The target was the NTTRR-F1 domain from the Bacillus subtilis group: MNNVIVNGGFETGNLTGWAFANTSVINTFAHSGSYSAQFISSQPYAFLGQIVPVVSGQSLIFTVSLGKTGNNPSPQVTIQILFVNSEGEQIEGGQKFIIATGKLPNVSFNTWNEIYRTIETPAEAVNAVVVISKTTFGSVLIDDVSLIESAGGIGPTGPTGATGPTGPTGATGSTGPTG

The starting binder was a nanobody of 126 residues: QVQLVESGGGSVQAGGSLRLSCAASGNTEFINNMGWFRQAPGKEREGVAALTVGLGYTYYADSVKGRFTVSLDNAKNTVYLQMNSLKPEDTALYYCAARVPGFFRLSLRESAFDYWGQGTQVTVSA

Predicted complex (target, then binder):
């Protein structure tokens, strides 16, 4: 069983392996271990993302734990899993799913929204692009991101979330691979 | 509102190189993709190369792979297109394009981009 997400639990204490905007690692709350990532609540845009290798026809399980802090409603959170072919073009078969505004639990009560989705890797796919993002203000905490081979293709429904504050501008790993 | 200004176009003989620049201004913190398109006389505008801002994924049309490289200077909000081993069929008006926030979309189709520059001419003589 091969998890293709690097540093998905953020236990490095930093965002190594991730592309990001307006995101930081914190140690005040975590779903597991000592660290989680947060989208900066005072920024209207934030994301975390990775480009990972996949095998066409492979069944995958995506998981993530999401939460918020504070009393304000969480922003909408968008999760995208996009597939690209050997030419680097986006192909059909990806998933986009949305956690609505106000739906993330407050992690100060030891409650996280644990999301679990089965994803079929389409023909021709050689990479997946995994992106978690927001486009409005508010608290979002993110932990335990994984994309692994599924044992049986079962996908329970994930629930709901809220927002984190701002990360530094593009200090890490923003250099694109050569195409 | 985003404004894009291309520069670096010109005339060169086949086998030569040019580097195009596209400076972005305005609400640039929300740009998630930047790319280059080209339009030769009498042809439809076609995608050439693009990258995701921050994520760093780059993608190219088959006709330019191995010859062109797209890159970003995030501090200057400037995307570049390094064009090597140029051919007469690369002659075109080259446009910079940008996608602003919402969902990521990895495509060389025009519909994936929201803002466009005025273009810079590249002419490659045989």
């Amino acid at each position: 069983m091969n998890n293709v997400i690097v540093n998905g639990g953020f236990e490095t204490g930093n965002l190594t392996g991730w592309a990001f905007a307006n995101t930081s690692v914190i140690n005040t709350f975590a779903h597991s271990g000592s660290y989680s990532a947060q989208f900066i609540s005072s920024q209207p845009y934030a994301f975390l993302g990775q480009i990972v290798p996949v095998v066409s026809g492979q069944s995958l399980i995506f998981t993530v734990s999401l939460g918020k802090t504070g009393n304000n409603p969480s922003p909408q959170v968008t999760i995208q899993i996009l597939f690209v072919n050997s030419e680097g073009e986006q192909i059909e078969g990806g998933q986009k799913f949305i956690i609505a505004t106000g739906k993330l639990p407050n992690v100060s009560f030891n409650t996280w929204n644990e999301i679990y989705r089965t994803i079929e890797t389409p023909a021709e796919a050689v990479n997946a692009v995994v992106v978690i993002s927001k486009t409005t203000f508010g608290s979002v905490l993110i932990d335990d991101v994984s994309l692994i081979e599924s044992a049986g293709g079962i996908g329970p429904t994930g629930p709901t979330g809220a927002t984190g504050p701002t990360g530094p501008t593009g200090a890490t790993g923003s250099t694109g691979p050569t195409g | 509102q985003v404004q894009l200004v291309e520069s670096g176009g010109g005339s060169v003989q086949a086998g030569g190189s040019l580097r195009l620049s596209c400076a972005a201004s305005g609400n640039t913190e929300f740009i998630n993709n930047m790319g280059w398109f080209r339009q030769a006389p009498g042809k439809e505008r076609e995608g050439v190369a693009a990258l995701t801002v921050g994520l760093g994924y780059t993608y190219y049309a088959d006709s330019v792979k191995g010859r062109f490289t797209v890159s970003l200077d995030n501090a200057k909000n400037t995307v570049y297109l390094q064009m090597n081993s140029l051919k007469p069929e690369d002659t075109a008006l080259y446009y910079c394009a940008a996608r602003v926030p919402g969902f990521f979309r990895l495509s060389l189709r025009e519909s994936a981009f929201d803002y466009w520059g005025q273009g810079t001419q590249v002419t490659v003589s045989a």

The site was a stretch of the target's strands with their neighboring loops. The strands offered hydrophobic side chains, including Phe47, Ile51, Leu82, Val84, Val129 and Val131, alongside polar Gln80 and Lys96. The loops supplied Pro44, Tyr45 and the segment from Glu87 to Gln90. The nanobody met Pro44 and Tyr45 with its CDR1 loop and reached across the strands with CDR2 and CDR3, while its framework Lys65 formed a salt bridge with target Glu87.

Numbering runs sequentially along each chain, with no antibody scheme. Mutated residues are always the nanobody's, and the partners they touch are the target's. All structures and binding changes came from computer prediction, and none was measured at the bench. Each round modified the template, meaning the best design up to that point.

Round 1 combined T58H in CDR2 with F103L and L106Q in CDR3. Thr58 had no stable partner, Phe103 lay against target Thr78 and Lys96, and Leu106 touched Leu82, Gln90 and Val129. Predicted affinity decreased, and the template stayed. Leu103 met Gln80 and Lys96, but Gln106 kept only Gln90, and the binder shifted, losing hydrogen bonds from its Tyr57 and Lys65. A polar amide was probably a poor partner for the leucine and valine beneath position 106.

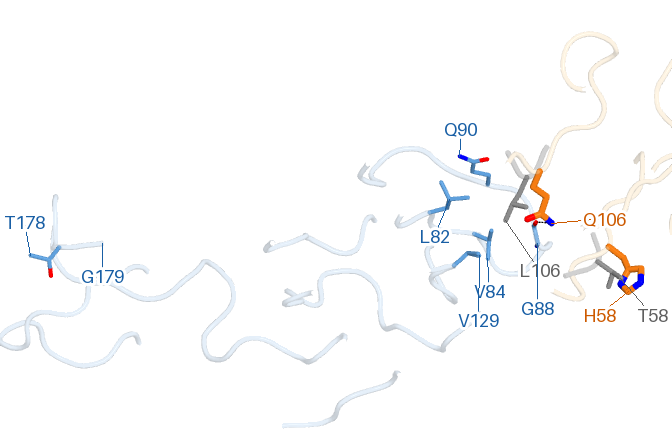
L106Q and T58H near target Leu82, Gln90 and Val129, with old side chains in gray, new ones in orange and target residues in blue. These views use one predicted model apiece and draw its polar contacts as dashes; the description keeps to bonds found in a majority of the models.

Round 2 brought L55F, F103E, L106F and S107T. In CDR2, Leu55 touched just Ala19 and Gly49 of the target. Positions 103 and 106 had their original contacts, and Ser107 had no regular ones. The result was a predicted gain, and this variant became the template. In a shifted pose, Phe55 spread over Ala19, Phe47, Gly49, Gln50, Ile51, Val129 and Val131. Glu103 formed a salt bridge with Lys96, and Phe106 covered Leu82 and Val129 while pairing its backbone with that of Gln90. Glycine has no side chain, so target Gly49 plausibly left a hollow that a ring filled well, although the credit could not be divided among the mutations.

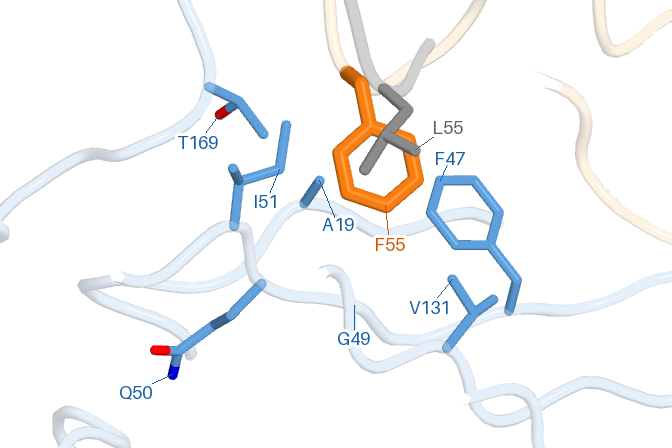
L55F beside target Ala19, Phe47, Gly49, Ile51 and Val131.

In round 3 the mutations were F30I, Y59D and G102L. Phe30 in CDR1 rested on target Pro44 and Tyr45, Tyr59 made no lasting contact, and Gly102 grazed Ser133 and Thr135. The variant scored far below the template and was dropped. It could not be placed reliably on the target, leaving no contacts to interpret. Crowding by leucine at 102 was one possibility, as was the loss of either aromatic ring.

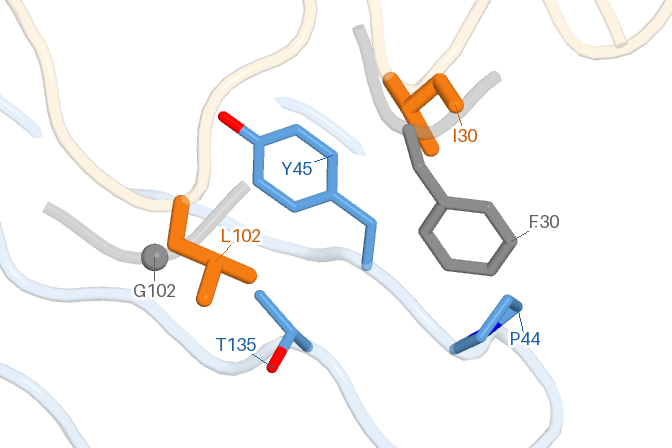
F30I and G102L near target Pro44, Tyr45 and Thr135.

Round 4 tested G56S, P101G and E103D. Gly56 had no steady partner, Pro101 leaned on target Tyr45, and Glu103 touched Gln80 and paired with Lys96. Predicted affinity was essentially unchanged, so the template remained. Gly101 gave up the tyrosine contact, while Asp103 preserved the salt bridge despite being one carbon shorter. The charge at 103 seemed to matter more than the reach.

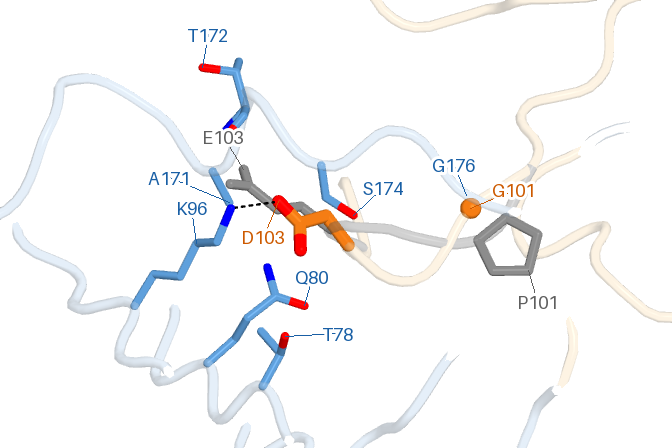
E103D and P101G with target Thr78, Gln80 and Lys96.

T58V, F106M and L108G made up round 5. Thr58 was unengaged, Phe106 covered target Leu82 and Val129, and Leu108 only brushed the target's C-terminal end. A predicted loss followed, and the mutations were discarded. Met106 kept the hydrogen bonds to Gln90 but traded Leu82 for Val84, and binder Thr107 gained a hydrogen bond to Glu89. Flexible methionine may have covered the patch less well than a ring, or glycine at 108 may have loosened CDR3.

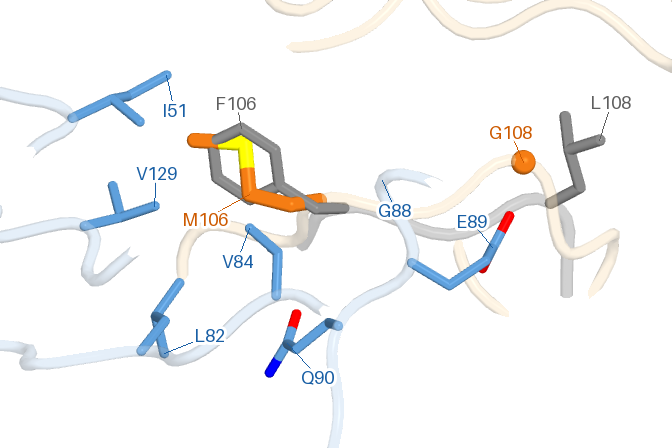
F106M and L108G near target Leu82, Val84, Glu89, Gln90 and Val129.

Round 6 introduced F55E, Y57Q, P101I and F106M. Besides Phe55 and Phe106 on their hydrophobic patches and Pro101 on target Tyr45, this replaced Tyr57, which hydrogen-bonded to the backbone of target Gly88. Predicted affinity decreased sharply, and the template was kept. No trustworthy binding arrangement emerged. Three aromatic rings had gone at once, and burying a glutamate among the nonpolar neighbors of position 55 would be expected to be especially costly.

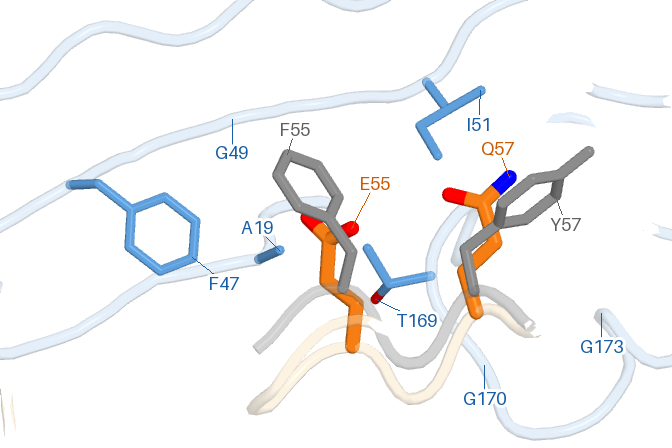
F55E and Y57Q, with the variant laid onto the template's pose, near target Ala19, Phe47, Gly49 and Ile51.

Round 7 made the mutations F55I, Y59F and T107L. Phe55 held its broad patch around target Gly49, whereas Tyr59 and Thr107 had no consistent partners. The predicted loss was large, and nothing was carried forward. Ile55 reached only Ala19, Phe47 and Ile51. Phe59 picked up Gly88 and Leu107 picked up Gln90, but binder Tyr57 lost its hydrogen bond. Hydrophobicity alone apparently did not suffice at 55, where a branched chain could not match the spread of a flat ring.

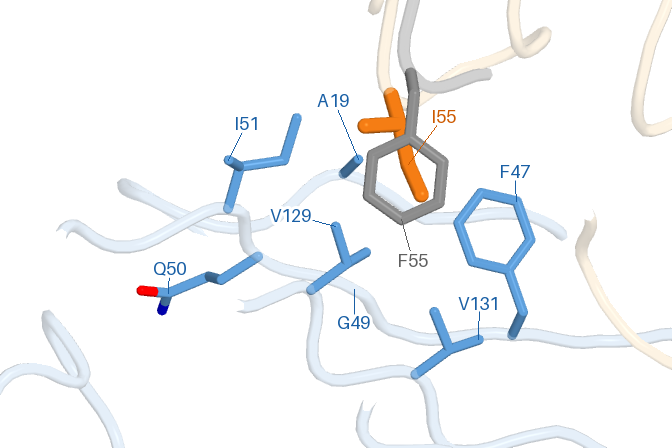
F55I against target Ala19, Phe47, Gly49, Ile51 and Val129.

Round 8 joined F55L with G56L and P101G, altering the ring over target Gly49, its unengaged neighbor and the proline against Tyr45. This design scored below the template and was set aside. Leu55 touched Gly49 alone, the other two residues found no stable partners, and binder Tyr57 again lost its hydrogen bond. Since P101G had been tolerated in round 4, the CDR2 mutations were the likelier cause, particularly the shrunken footprint at 55.

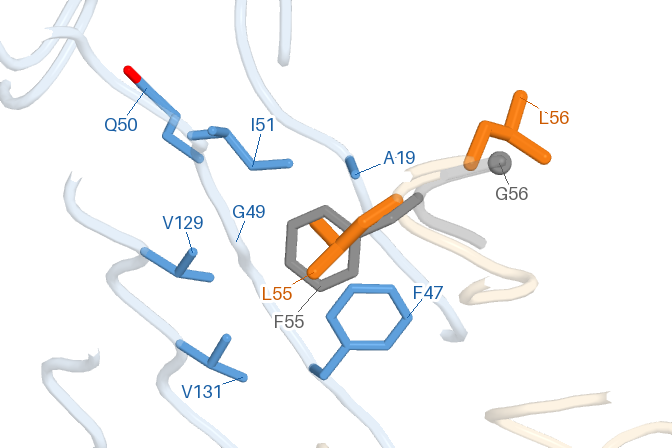
F55L and G56L with target Ala19, Phe47, Gly49, Ile51 and Val131.

Round 9 changed CDR3 through P101G, G102A and R105S. Pro101 lay on target Tyr45, Gly102 skimmed Ser133 and Thr135, and Arg105 made only glancing contact with Gln90. Predicted affinity increased, making this the new template. Ala102 settled against Thr78 and hydrogen-bonded to Ser133 through its backbone, Ser105 hydrogen-bonded to Gln90, and binder Phe30 added Thr135. Removing the rigid proline and the long arginine may have let the loop sit closer, though no mutation was tested alone.

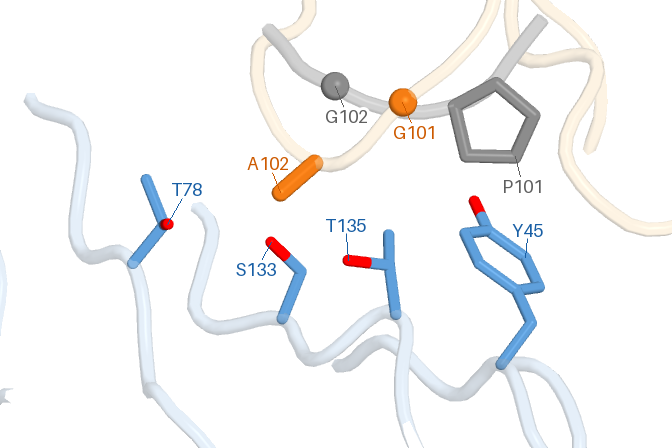
G102A and P101G near target Tyr45, Thr78, Ser133 and Thr135.

In round 10 came G54I, F55I, E103Q and F106L. Gly54 lightly touched target Ala19 and Phe47, the two phenylalanines covered their patches, and Glu103 paired with Lys96. The variant showed a predicted loss and did not replace the template. It bound in a different pose, with Ile54 on Val131, Ile55 on Phe47, Ile51, Val129 and Val131, and Leu106 displaced toward Val84 and Gly88. Neutral Gln103 left Lys96 for Gln90. Losing the salt bridge and both rings probably removed what had held the earlier alignment.

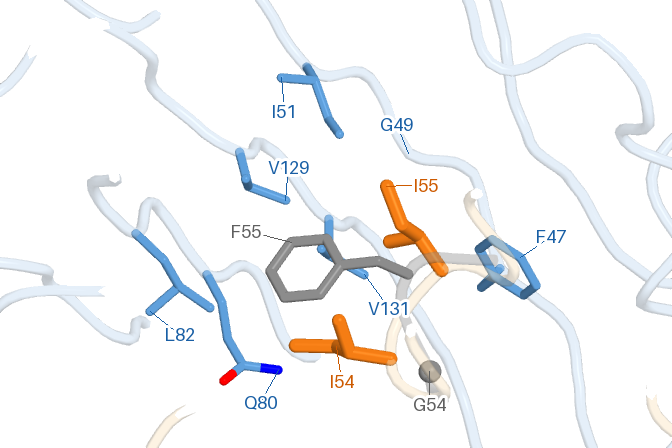
F55I and G54I, with the old binder laid onto the new pose, near target Phe47, Ile51, Val129 and Val131.

Round 11 tried F30W, F104L and F106Y. Phe30 touched target Pro44, Tyr45 and Thr135, and Phe106 lay over Leu82 and Val129. Phe104 sat on Phe47 and Val131, with a backbone hydrogen bond to Gln80. Predicted affinity fell steeply, so the template stood. The complex was too uncertain to show why. A bulkier ring at 30, a missing ring at 104 or a hydroxyl in the nonpolar surroundings of 106 could each have contributed.

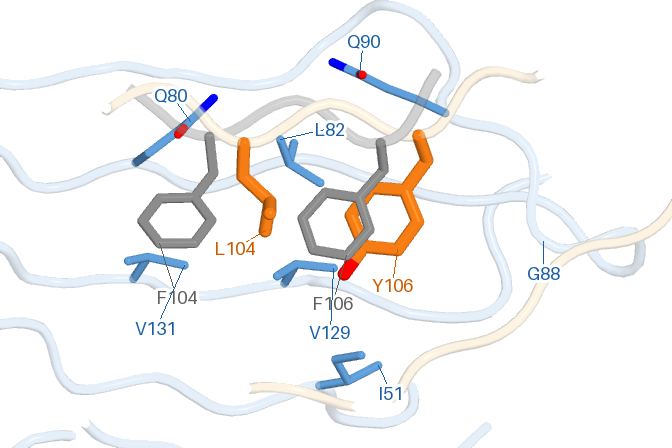
F106Y and F104L among target Gln80, Leu82, Gln90, Val129 and Val131.

Round 12 replaced four phenylalanines through F30W, F55H, F104H and F106L. Between them they covered target Tyr45 and the hydrophobic stretch from Phe47 to Leu82 across the strands. The design scored well below the template and was abandoned. Again there was no dependable pose. Histidine is aromatic, but its ring is small and polar, and likely ill suited to burial against valines.

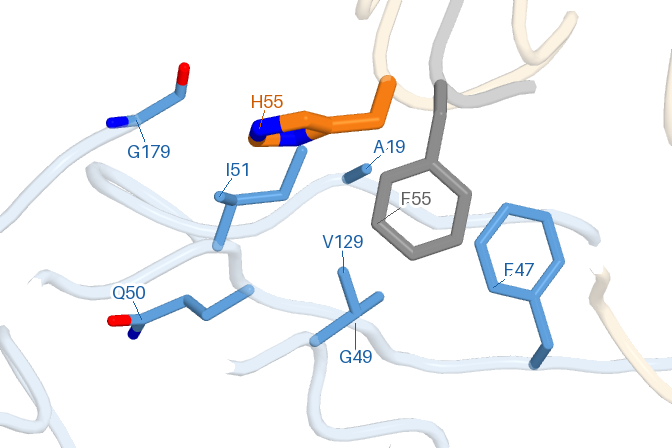
F55H near target Ala19, Phe47, Gly49, Ile51 and Val129.

Round 13 consisted of F30Y, N32S and F55A. Phe30 and, marginally, Asn32 touched target Tyr45, while Phe55 spanned the patch around Gly49. A large predicted loss left the template in place. The binder's position could not be established, but alanine would leave most of that patch uncovered, consistent with the earlier rounds that shrank residue 55.

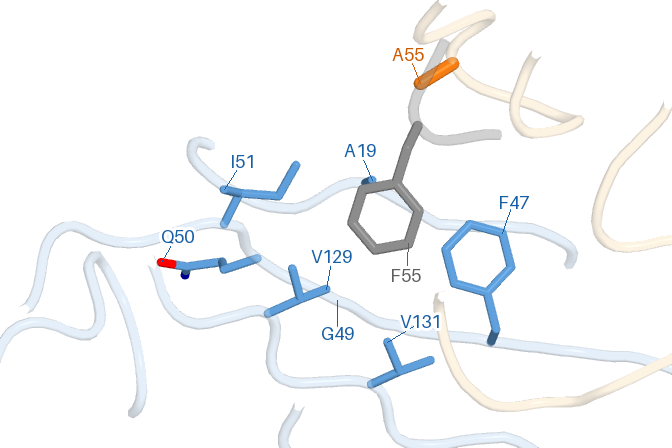
F55A, with the variant laid onto the template's pose, beside target Phe47, Gly49, Ile51 and Val131.

Round 14 altered CDR1 with E29F, F30S and N33T. Glu29 touched target Pro44, Phe30 touched Pro44, Tyr45 and Thr135, and Asn33 had no regular contact. This variant scored above the template and took its place. Phe29 now lay against both Pro44 and Tyr45, and Ser30 retained Tyr45. Elsewhere, binder Tyr57 gained Ile51 and Phe106 gained Val84. The ring had in effect moved one position along the loop, where it probably suited the proline and tyrosine better than a charged glutamate had.

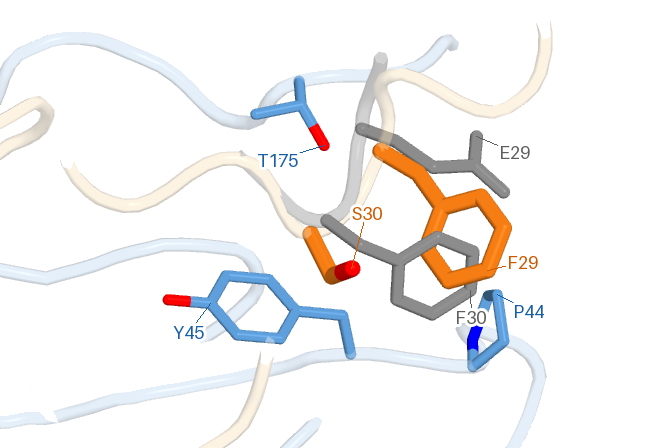
E29F and F30S, with the old binder laid onto the new pose, next to target Pro44 and Tyr45.

Round 15 applied I31V, G56D, R99A and E110P, all at positions without a stable target contact. Predicted affinity held roughly level, and the template was retained. None of the new residues engaged the target either, which likely explained the tolerance. Binder Ser105 lost its hydrogen bond to Gln90 and Phe106 lost Val84, suggesting that neither contact was essential.

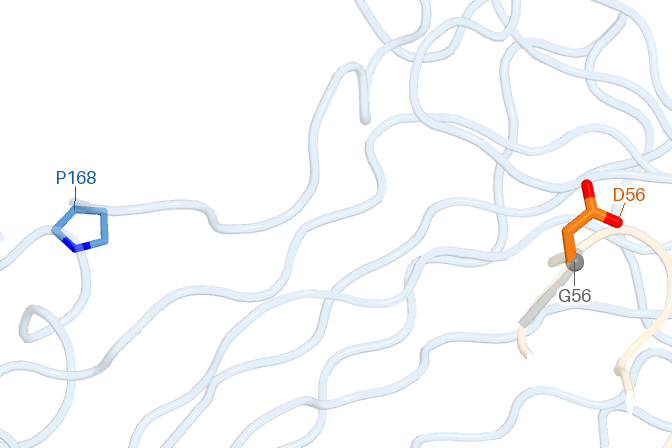
G56D with target Pro168.

For round 16 the mutations were S30F, V53I, A102G and E103D. Ser30 touched target Tyr45, Val53 grazed Phe47, Ala102 hydrogen-bonded to Ser133, and Glu103 paired with Lys96. The variant scored about even with the template and was not adopted. Phe30 regained Pro44 to no evident benefit, and Ile53 stayed peripheral. Gly102 kept the hydrogen bond, which needed only backbone, and Asp103 once more kept the salt bridge.

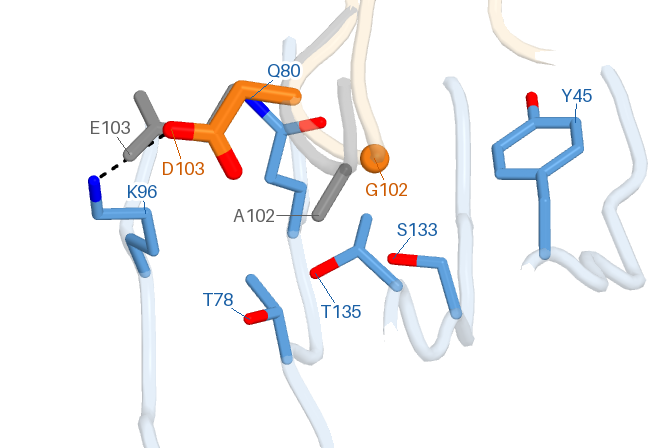
A102G and E103D near target Thr78, Gln80, Lys96 and Ser133.

Round 17 combined F29Y, F55Y and G101R. Phe29 rested on target Pro44 and Tyr45, Phe55 filled its patch, and Gly101 lay just within reach of Tyr45 and Thr135. Predicted affinity decreased markedly, and the template was kept. Tyr55 preserved the phenylalanine's contacts and even added hydrogen bonds to the backbone of Gln50 and Ile51. However, Tyr29 and Ser30 both lost Tyr45, Ala102 lost Ser133, and Phe106 lost Leu82. Arg101 found no partner and may have disturbed the loops, or the buried hydroxyl at 55 may have cost more than its bonds repaid.

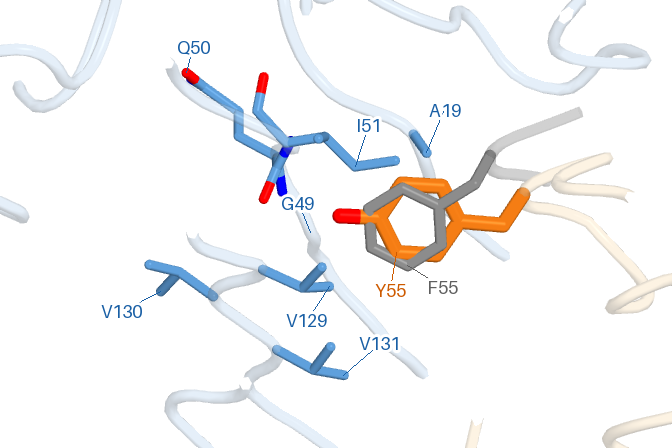
F55Y with target Ala19, Gly49, Gln50, Ile51 and Val131.

The best design overall was the template from round 14, which carried the mutations of rounds 2, 9 and 14. Its interface was modelled with confidence, and its predicted affinity was far above that of the starting nanobody.

Its sequence was: QVQLVESGGGSVQAGGSLRLSCAASGNTFSINTMGWFRQAPGKEREGVAALTVGFGYTYYADSVKGRFTVSLDNAKNTVYLQMNSLKPEDTALYYCAARVGAEFSFTLRESAFDYWGQGTQVTVSA

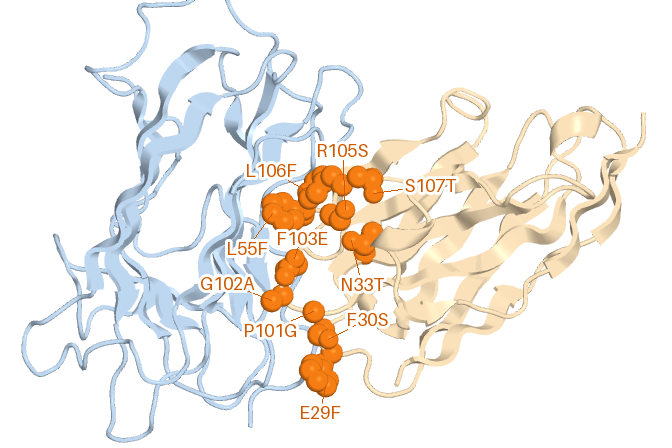
The whole final complex, with the target in pale blue, the binder in pale orange and the side chains that differ from the start as orange spheres.

Taken together, the predictions favored a binder that laid nonpolar rings across the target's strands. The clearest preference was for phenylalanine at binder position 55, over target Gly49 and its hydrophobic neighbors. Phe106 covered Leu82 and Val129 and Phe104 covered Phe47 and Val131, while both made backbone hydrogen bonds. Around this core, the favored design had Tyr57 at target Gly88, a phenylalanine at 29 facing Pro44 and Tyr45, an acid at 103 for Lys96, and small residues at 101, 102 and 105. Aspartate appeared to serve as well as glutamate at 103, and glycine as well as alanine at 102.

The predictions argued against smaller, branched, polar or charged replacements for the rings at 55, 104 and 106, and against bulky side chains at 101 and 102. Even adding a ring hydroxyl appeared only in variants with predicted losses. Because mutations always came in groups, these preferences remain inferences, firmest where the same pattern recurred across rounds.